# Molecular Recognition of a Family I36 Peptidase Inhibitor Protein by a Helical Minibinder

The target is a peptidase inhibitor family I36 protein from *Actinomadura rudentiformis*.

Target sequence: MPAAFMIGALAPVGAVPSAHAEPAPRPFSAASAKDIRDCPDRRICVWTGENFAGIIQIYTETAAGNCTITALNYRSAYNRTGRSQRLWAFGCRGTNRTIANGSAIPAVGPYRSIGG

Starting minibinder, the first baseline: QSKIEEELEGFAESLKAQMDAAKAAGDKKLIANLKEVQKSIIEVIEEEIEYFKENGKDTSFLEALLKRVKSIQ

Predicted starting complex, target first:
Amino acid sequence: MPAAFMIGALAPVGAVPSAHAEPAPRPFSAASAKDIRDCPDRRICVWTGENFAGIIQIYTETAAGNCTITALNYRSAYNRTGRSQRLWAFGCRGTNRTIANGSAIPAVGPYRSIGG
Amino acid sequence: QSKIEEELEGFAESLKAQMDAAKAAGDKKLIANLKEVQKSIIEVIEEEIEYFKENGKDTSFLEALLKRVKSIQ
């Protein structure tokens, strides 16, 4: 049951209100992938292997100040969210690097989270 | 409850839902991938429990979550 005071919350895959209405599952993909063309528009995608190989995980943009834990370690990434994102070790702690909108990085990490 | 705990709980719920759907669809490749995710999330929860202990934080939520994730079939 949606809470009335959460009017305007959107689920972008999503318009899941995260703060006060209802906890919703954080969606992720666990599909096998072959290249960056498997990453949908308006998403950030990470692959377990280098060069966009292995299991693809597909996420929406991580908002500033937030941290998205990925379901698996990843070693390549493609950012189509429209905003800069940050690739992180687990929990958005430790090692990290920026990934600009439109950028595909064929070898990183391994990393385990995404920051806004 | 911390933001990381909320994220891990959301993953556990999503993992359960996706595993159920993949099994209902008979999608063996997806099932195998989801089992890899399950194993990886178990490892992460275990690491986060240790991080909480090192920082003097209560681990009871994460310990309960770990049991939930381990039980997903």

Every structure and every effect on binding described here was computed by a structure prediction model; none was measured in a laboratory.

## 1. Positions 34 and 48

The first candidate carried two mutations in the binder's second helix: L to V at position 34 and E to F at position 48. Their combined effect on target engagement was predicted to be a large reduction relative to the baseline, which therefore stayed as it was. In the baseline, L34 packed against the target's F28 and A30, while E48 lay against F90 and formed a salt bridge with R93. The model could not place the variant reliably. F48 might still have suited F90, but it has no charge to offer R93, which may account for part of the loss.

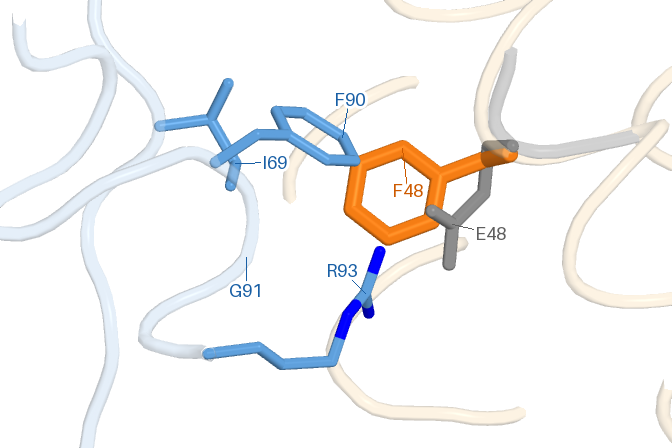
Close-up of E to F at position 48, laid onto the earlier design's pose, with the old side chain in gray, the new one in orange and target residues I69, F90, G91 and R93 in blue. Dashes in these pictures mark polar contacts in a single prediction; only those that persist from model to model count as bonds in the text.

## 2. Positions 33 and 36

The next candidate combined N to S at position 33 with E to M at position 36, both in the second helix. Seemingly, the variant's predicted affinity for the target was far lower than that of the baseline, and neither mutation was kept. N33 had hydrogen-bonded through its side chain to the backbone of A30 and to S32, and had packed on A30 and I55. E36 had made only marginal contact with I55 and L72. No dependable interface was modelled for the pair. Serine is polar but shorter than asparagine, so it may not have reached the same partners.

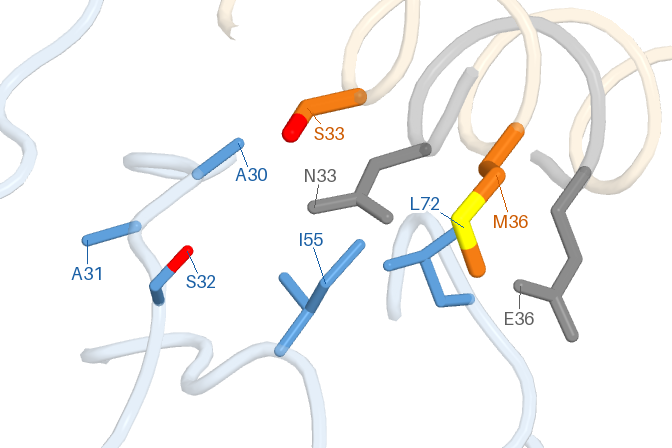
Close-up of N to S at position 33 and E to M at position 36, with target residues A30, A31, S32, I55 and L72.

## 3. Positions 10 and 33

Here G became D at position 10 in the first helix, and N became D at position 33 in the second. Introducing the two mutations into the binder was predicted to lower its affinity for the target greatly, and the baseline stood. G10 had been joined to R26 by a hydrogen bond between the two backbones, and N33 had made the polar contacts with A30 and S32 already described. The variant's contacts could not be modelled with confidence. Aspartate is close to asparagine in size but carries a negative charge, a likely handicap at position 33. The share owed to position 10 is unknown.

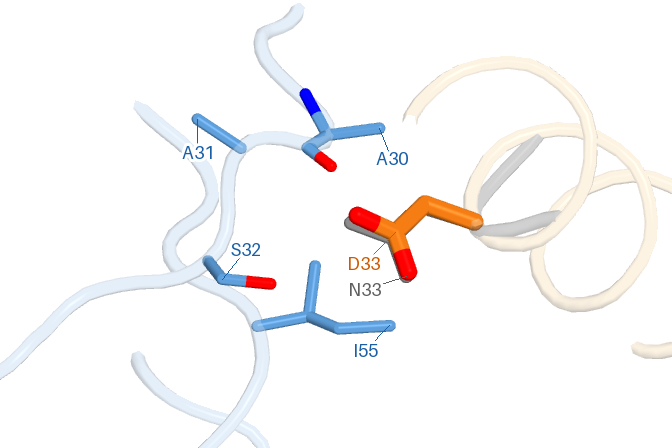
Close-up of N to D at position 33, laid onto the earlier design's pose, with target residues A30, A31, S32 and I55.

## 4. Positions 4 and 37

This candidate paired I to V at position 4, in the first helix, with V to Y at position 37, in the second. Evaluated against the baseline, it was predicted to bind much more weakly, and it was set aside. I4 had sat at the edge of the interface, just reaching F90, G91 and R93. V37 had packed on F28, A71 and L72. The model gave no trustworthy arrangement for the variant. Tyrosine is much larger than valine and may have been too bulky for a place among those three residues.

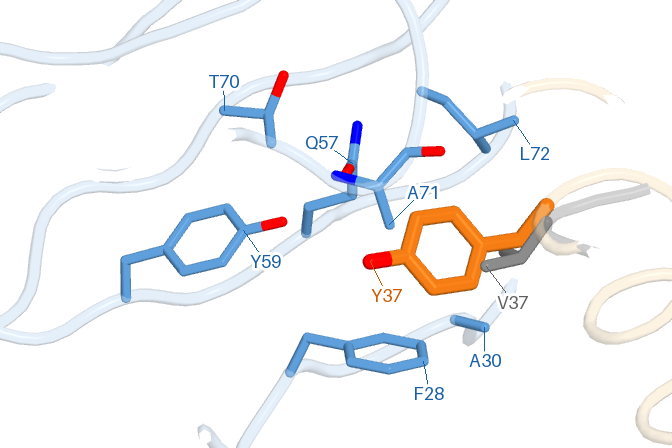
Close-up of V to Y at position 37, laid onto the earlier design's pose, with target residues F28, A30, Q57, Y59, T70, A71 and L72.

## 5. Positions 29 and 48

Two mutations in the second helix came next: K to S at position 29 and E to W at position 48. Their joint effect on target engagement was predicted to be strongly unfavorable relative to the baseline, which was retained. K29 had made only a light contact with S32, whereas E48 had both packed on F90 and paired with R93. The variant's interface was left unresolved. Tryptophan, like the phenylalanine tried earlier at position 48, is aromatic but uncharged, so the lost attraction to R93 is again a plausible contributor.

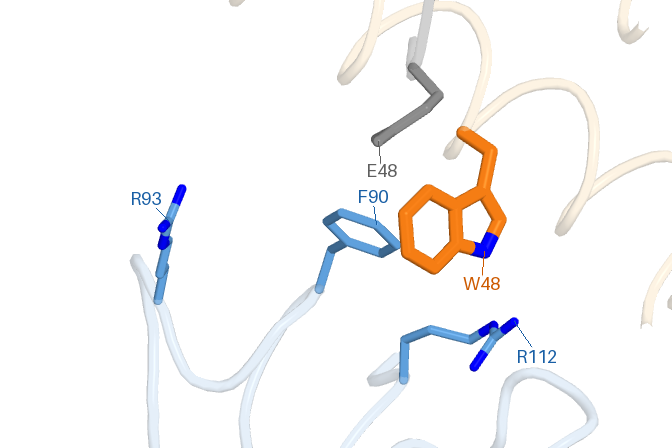
Close-up of E to W at position 48, with target residues F90, R93 and R112.

## 6. Positions 7 and 48

E was changed to R at position 7 in the first helix, together with E to D at position 48 in the second. Seemingly, this variant's predicted affinity was lower than the baseline's, a plain loss though not among the largest, and the baseline was unchanged. E7 had formed a salt bridge with the target's R26, and E48 one with R93. Neither contact could be confirmed in the variant. Arginine at position 7 would set positive charge against positive charge, a probable cause of weakening. Aspartate at position 48 keeps the charge but is shorter than glutamate.

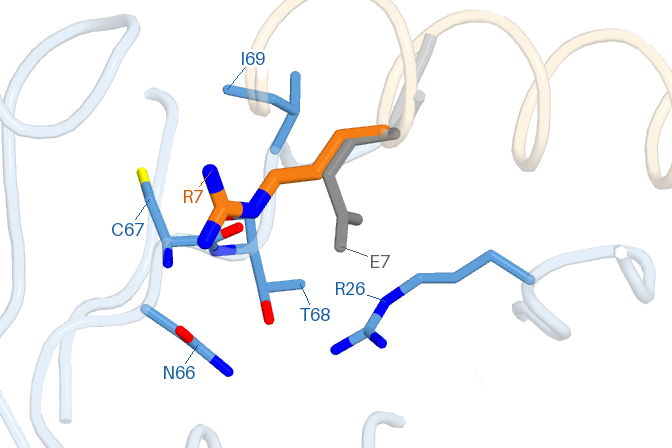
Close-up of E to R at position 7, laid onto the earlier design's pose, with target residues R26, N66, C67, T68 and I69.

## 7. Positions 10 and 48

This candidate joined G to W at position 10 with E to L at position 48. Introducing both was predicted to lower the binder's affinity for the target, again plainly rather than drastically, and neither went forward. G10 had met R26 backbone to backbone, without any side chain, and E48 had held its contacts with F90 and R93. The model did not settle on a pose for the variant. Tryptophan puts a large side chain where there had been none, which may have disturbed the close approach to R26; leucine, for its part, cannot form a salt bridge.

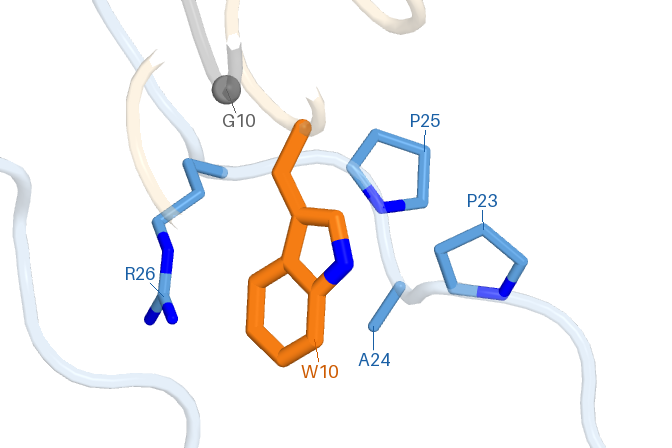
Close-up of G to W at position 10, with target residues P23, A24, P25 and R26.

## 8. Positions 18 and 29

Q was replaced by E at position 18 in the first helix, and K by L at position 29 in the second. Evaluated as a pair, they gave a binder predicted to bind far more weakly than the baseline, which remained in place. Q18 had packed on F28 and hydrogen-bonded through its side chain to that residue's backbone; K29 had only brushed S32. The new interface could not be assigned. Glutamate nearly matches glutamine in size, so its added negative charge is the likelier difficulty at position 18.

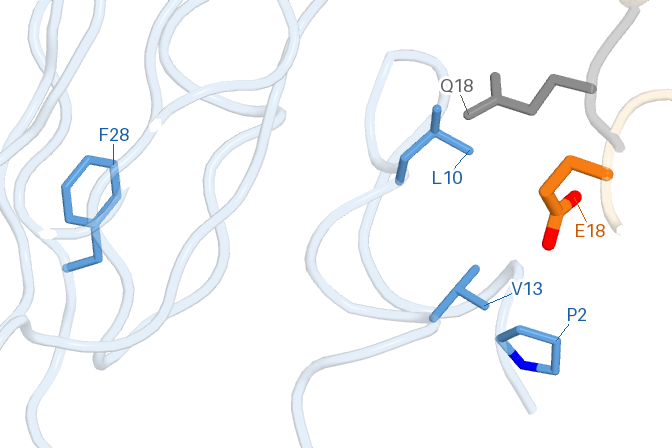
Close-up of Q to E at position 18, with target residues P2, L10, V13 and F28.

## 9. Positions 3 and 11

Two first-helix mutations were combined: K to Q at position 3 and F to Y at position 11. The effect on target engagement was predicted to be a large improvement relative to the baseline, and both were carried forward in a new baseline. F11 had packed on F28, I69, T70 and A71. Y11 kept all of that, added packing on R26, and hydrogen-bonded to R26, to Y59 and to the backbones of I69 and A71. Q3, formerly a lysine near N66, gained a hydrogen bond to the backbone of C67. Tyrosine's hydroxyl probably helped by adding polarity to an aromatic ring that already fitted, although the pair was never separated.

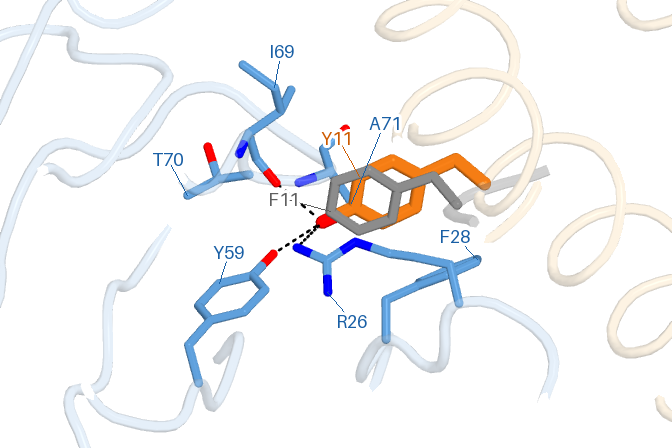
Close-up of F to Y at position 11, with target residues R26, F28, Y59, I69, T70 and A71.

## 10. Positions 7 and 15

From the new baseline, E was changed to M at position 7 and L to A at position 15, both in the first helix. Seemingly, the variant's predicted affinity was far lower than the baseline's, and neither mutation was adopted. E7 now packed on I69 and hydrogen-bonded to its backbone, besides its salt bridge with R26. L15 packed on F28. The variant could not be positioned convincingly. Methionine is uncharged and cannot replace the salt bridge, and alanine offers F28 less surface; either may have contributed.

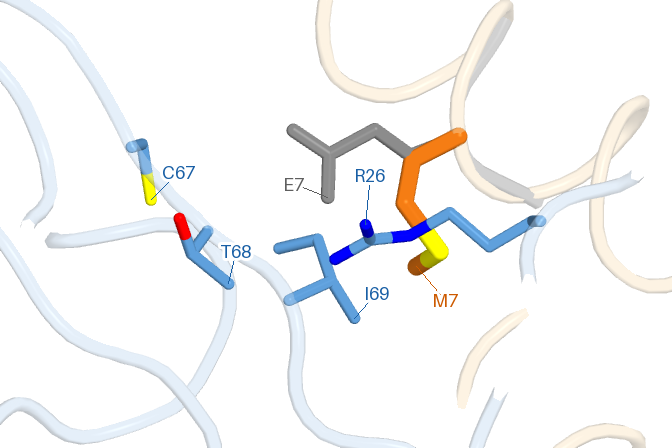
Close-up of E to M at position 7, laid onto the earlier design's pose, with target residues R26, C67, T68 and I69.

## 11. Positions 30 and 40

The second helix received L to K at position 30 and S to H at position 40. Introducing them was predicted to raise the binder's affinity for the target plainly, and both joined the baseline. K30 stayed packed on A30, as L30 had been. S40 had packed on L72 and bonded to R112; H40 packed on A71, L72, N73 and R112, with hydrogen bonds to N73 and to the backbone of T70. Histidine's larger, polar ring may explain this wider reach. Elsewhere E47 gained a salt bridge with R112, while Y11 lost its bond to the backbone of A71.

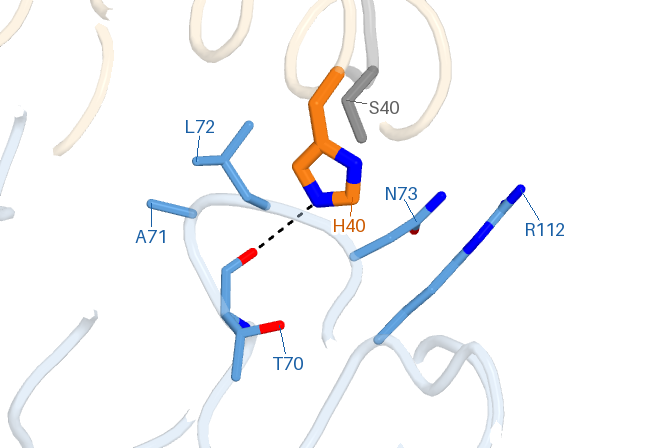
Close-up of S to H at position 40, with target residues T70, A71, L72, N73 and R112.

## 12. Positions 15 and 18

Next came L to W at position 15 and Q to I at position 18, neighbors on the first helix. Evaluated together, they were predicted to make the binder bind much more weakly than the baseline, which was left unaltered. Both original residues packed on F28, and Q18 also hydrogen-bonded to its backbone. No firm pose emerged for the variant. Isoleucine can offer F28 a greasy surface but no side-chain hydrogen bond, a likely part of the loss; the effect of tryptophan cannot be separated from it.

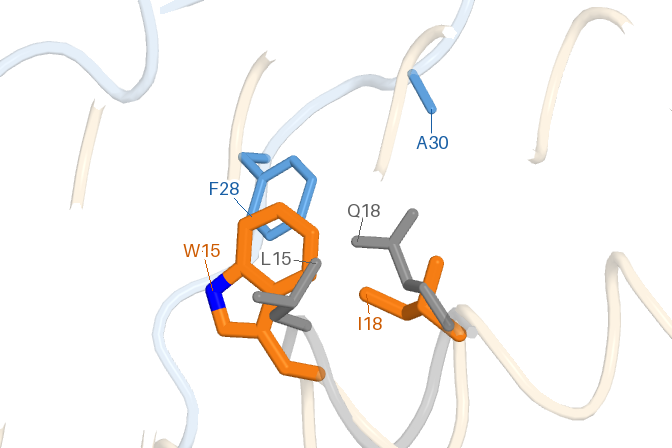
Close-up of L to W at position 15 and Q to I at position 18, laid onto the earlier design's pose, with target residues F28 and A30.

## 13. Positions 14 and 44

This candidate carried S to N at position 14 in the first helix and V to A at position 44 in the second. Its effect on target engagement was predicted to be a plain improvement relative to the baseline, and both mutations were carried forward. S14 had packed on F28 and hydrogen-bonded to the backbone of R26. N14 lost that bond but packed on both residues. A44 remained against F90, as V44 had been. E36 now packed on I55, while H40 gave up some contacts and gained a backbone hydrogen bond to R112. With contacts both won and lost, the interface does not clearly explain the gain.

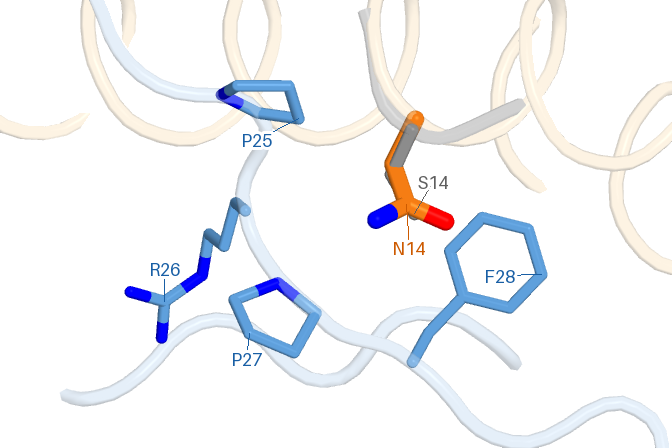
Close-up of S to N at position 14, with target residues P25, R26, P27 and F28.

## 14. Positions 11 and 40

Y was changed to M at position 11 and H to L at position 40, two sites already altered in the baseline. Seemingly, the variant's predicted affinity was far lower, and Y11 and H40 were retained. Y11 had hydrogen-bonded to R26, Y59 and the backbone of I69 while packing on five target residues. H40 had packed on L72 and N73 and hydrogen-bonded to N73. The model offered no clear replacement for these contacts. Methionine and leucine are both nonpolar, so the loss of side-chain hydrogen bonds is a reasonable explanation.

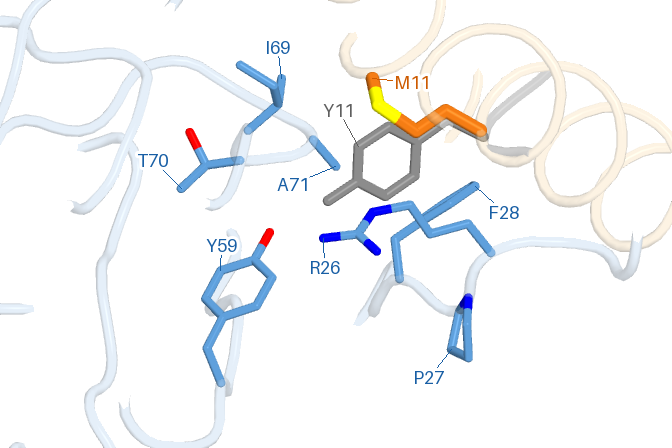
Close-up of Y to M at position 11, laid onto the earlier design's pose, with target residues R26, P27, F28, Y59, I69, T70 and A71.

## 15. Positions 30 and 41

Two second-helix residues were cut back to alanine: K at position 30 and I at position 41. Introducing both was predicted to lower the binder's affinity for the target greatly, and the baseline persisted. K30 had packed on A30, and I41 had made slight contact with A71 and R112. The variant's placement was too uncertain to interpret. Alanine is smaller than either residue, but such modest contacts do not readily explain so large a fall.

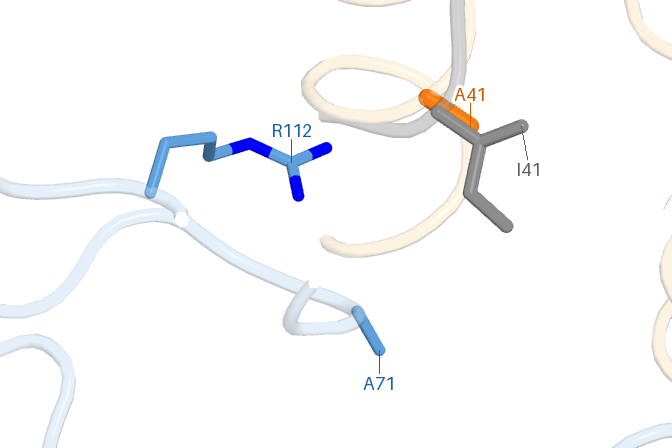
Close-up of I to A at position 41, laid onto the earlier design's pose, with target residues A71 and R112.

## 16. Positions 4 and 47

The candidate combined I to E at position 4 in the first helix with E to W at position 47 in the second. Evaluated against the baseline, it was predicted to bind far more weakly, and it was not adopted. I4 had come to pack on I69 and F90, and E47 also lay against F90. The model reached no reliable pose. A charged glutamate is poorly matched to the nonpolar surroundings of I4, which may have cost binding; the part played by W47 is unclear.

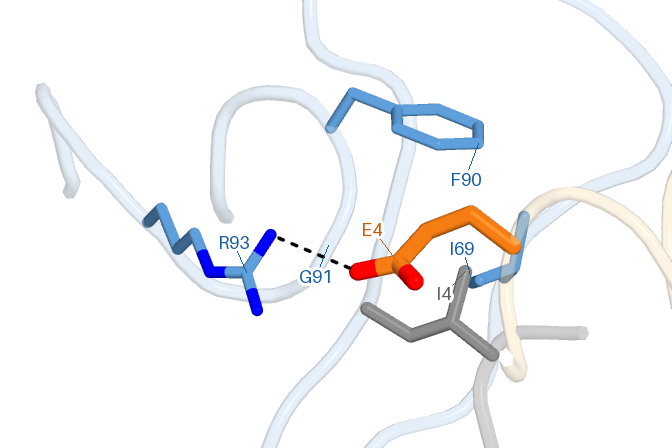
Close-up of I to E at position 4, with target residues I69, F90, G91 and R93.

## The best design

The best predicted design was the baseline established with N14 and A44. It differs from the start by Q3, Y11, N14, K30, H40 and A44, and its predicted advantage over the start is large.

Final sequence: QSQIEEELEGYAENLKAQMDAAKAAGDKKKIANLKEVQKHIIEAIEEEIEYFKENGKDTSFLEALLKRVKSIQ

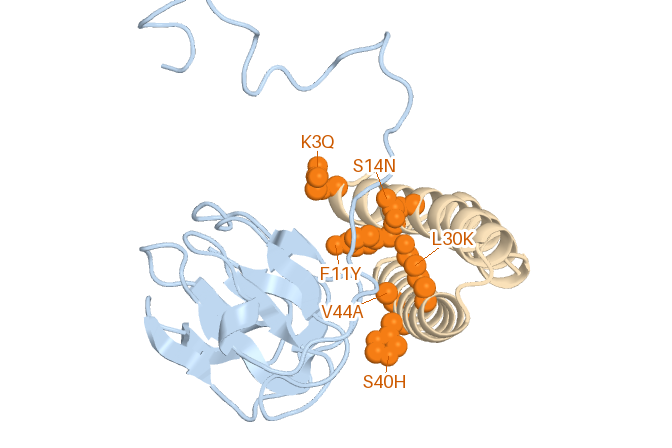
The whole final complex, with the target in pale blue, the binder in pale orange and the side chains that differ from the start shown as orange spheres.

## What this target wants from a binder

The predictions favor two helices that combine nonpolar packing with well-placed polar groups. On the first helix, position 11 favors an aromatic side chain with a hydroxyl: tyrosine is the residue to keep among R26, Y59 and I69. Position 7 favors an acid facing R26, and position 18 a neutral, hydrogen-bonding glutamine beside F28. Leucine at 15 and isoleucine at 4 are the safer nonpolar choices, and glycine at 10 leaves room for backbone contact with R26.

On the second helix, position 33 favors asparagine, which serves A30 and S32. Position 40 favors histidine near L72 and N73, and position 48 favors glutamate, which can both lie against F90 and pair with R93. Small or medium nonpolar residues appear to suit 37 and 44, and lysine is acceptable at 30.

The predictions advise against positive charge opposite R26, against trading the acid near R93 for a greasy or aromatic residue, and against giving up hydrogen bonds for nonpolar bulk. Because mutations were always tested in pairs, these preferences remain provisional: position 48 lost with four different replacements, but each time alongside another change, and no single mutation was ever isolated.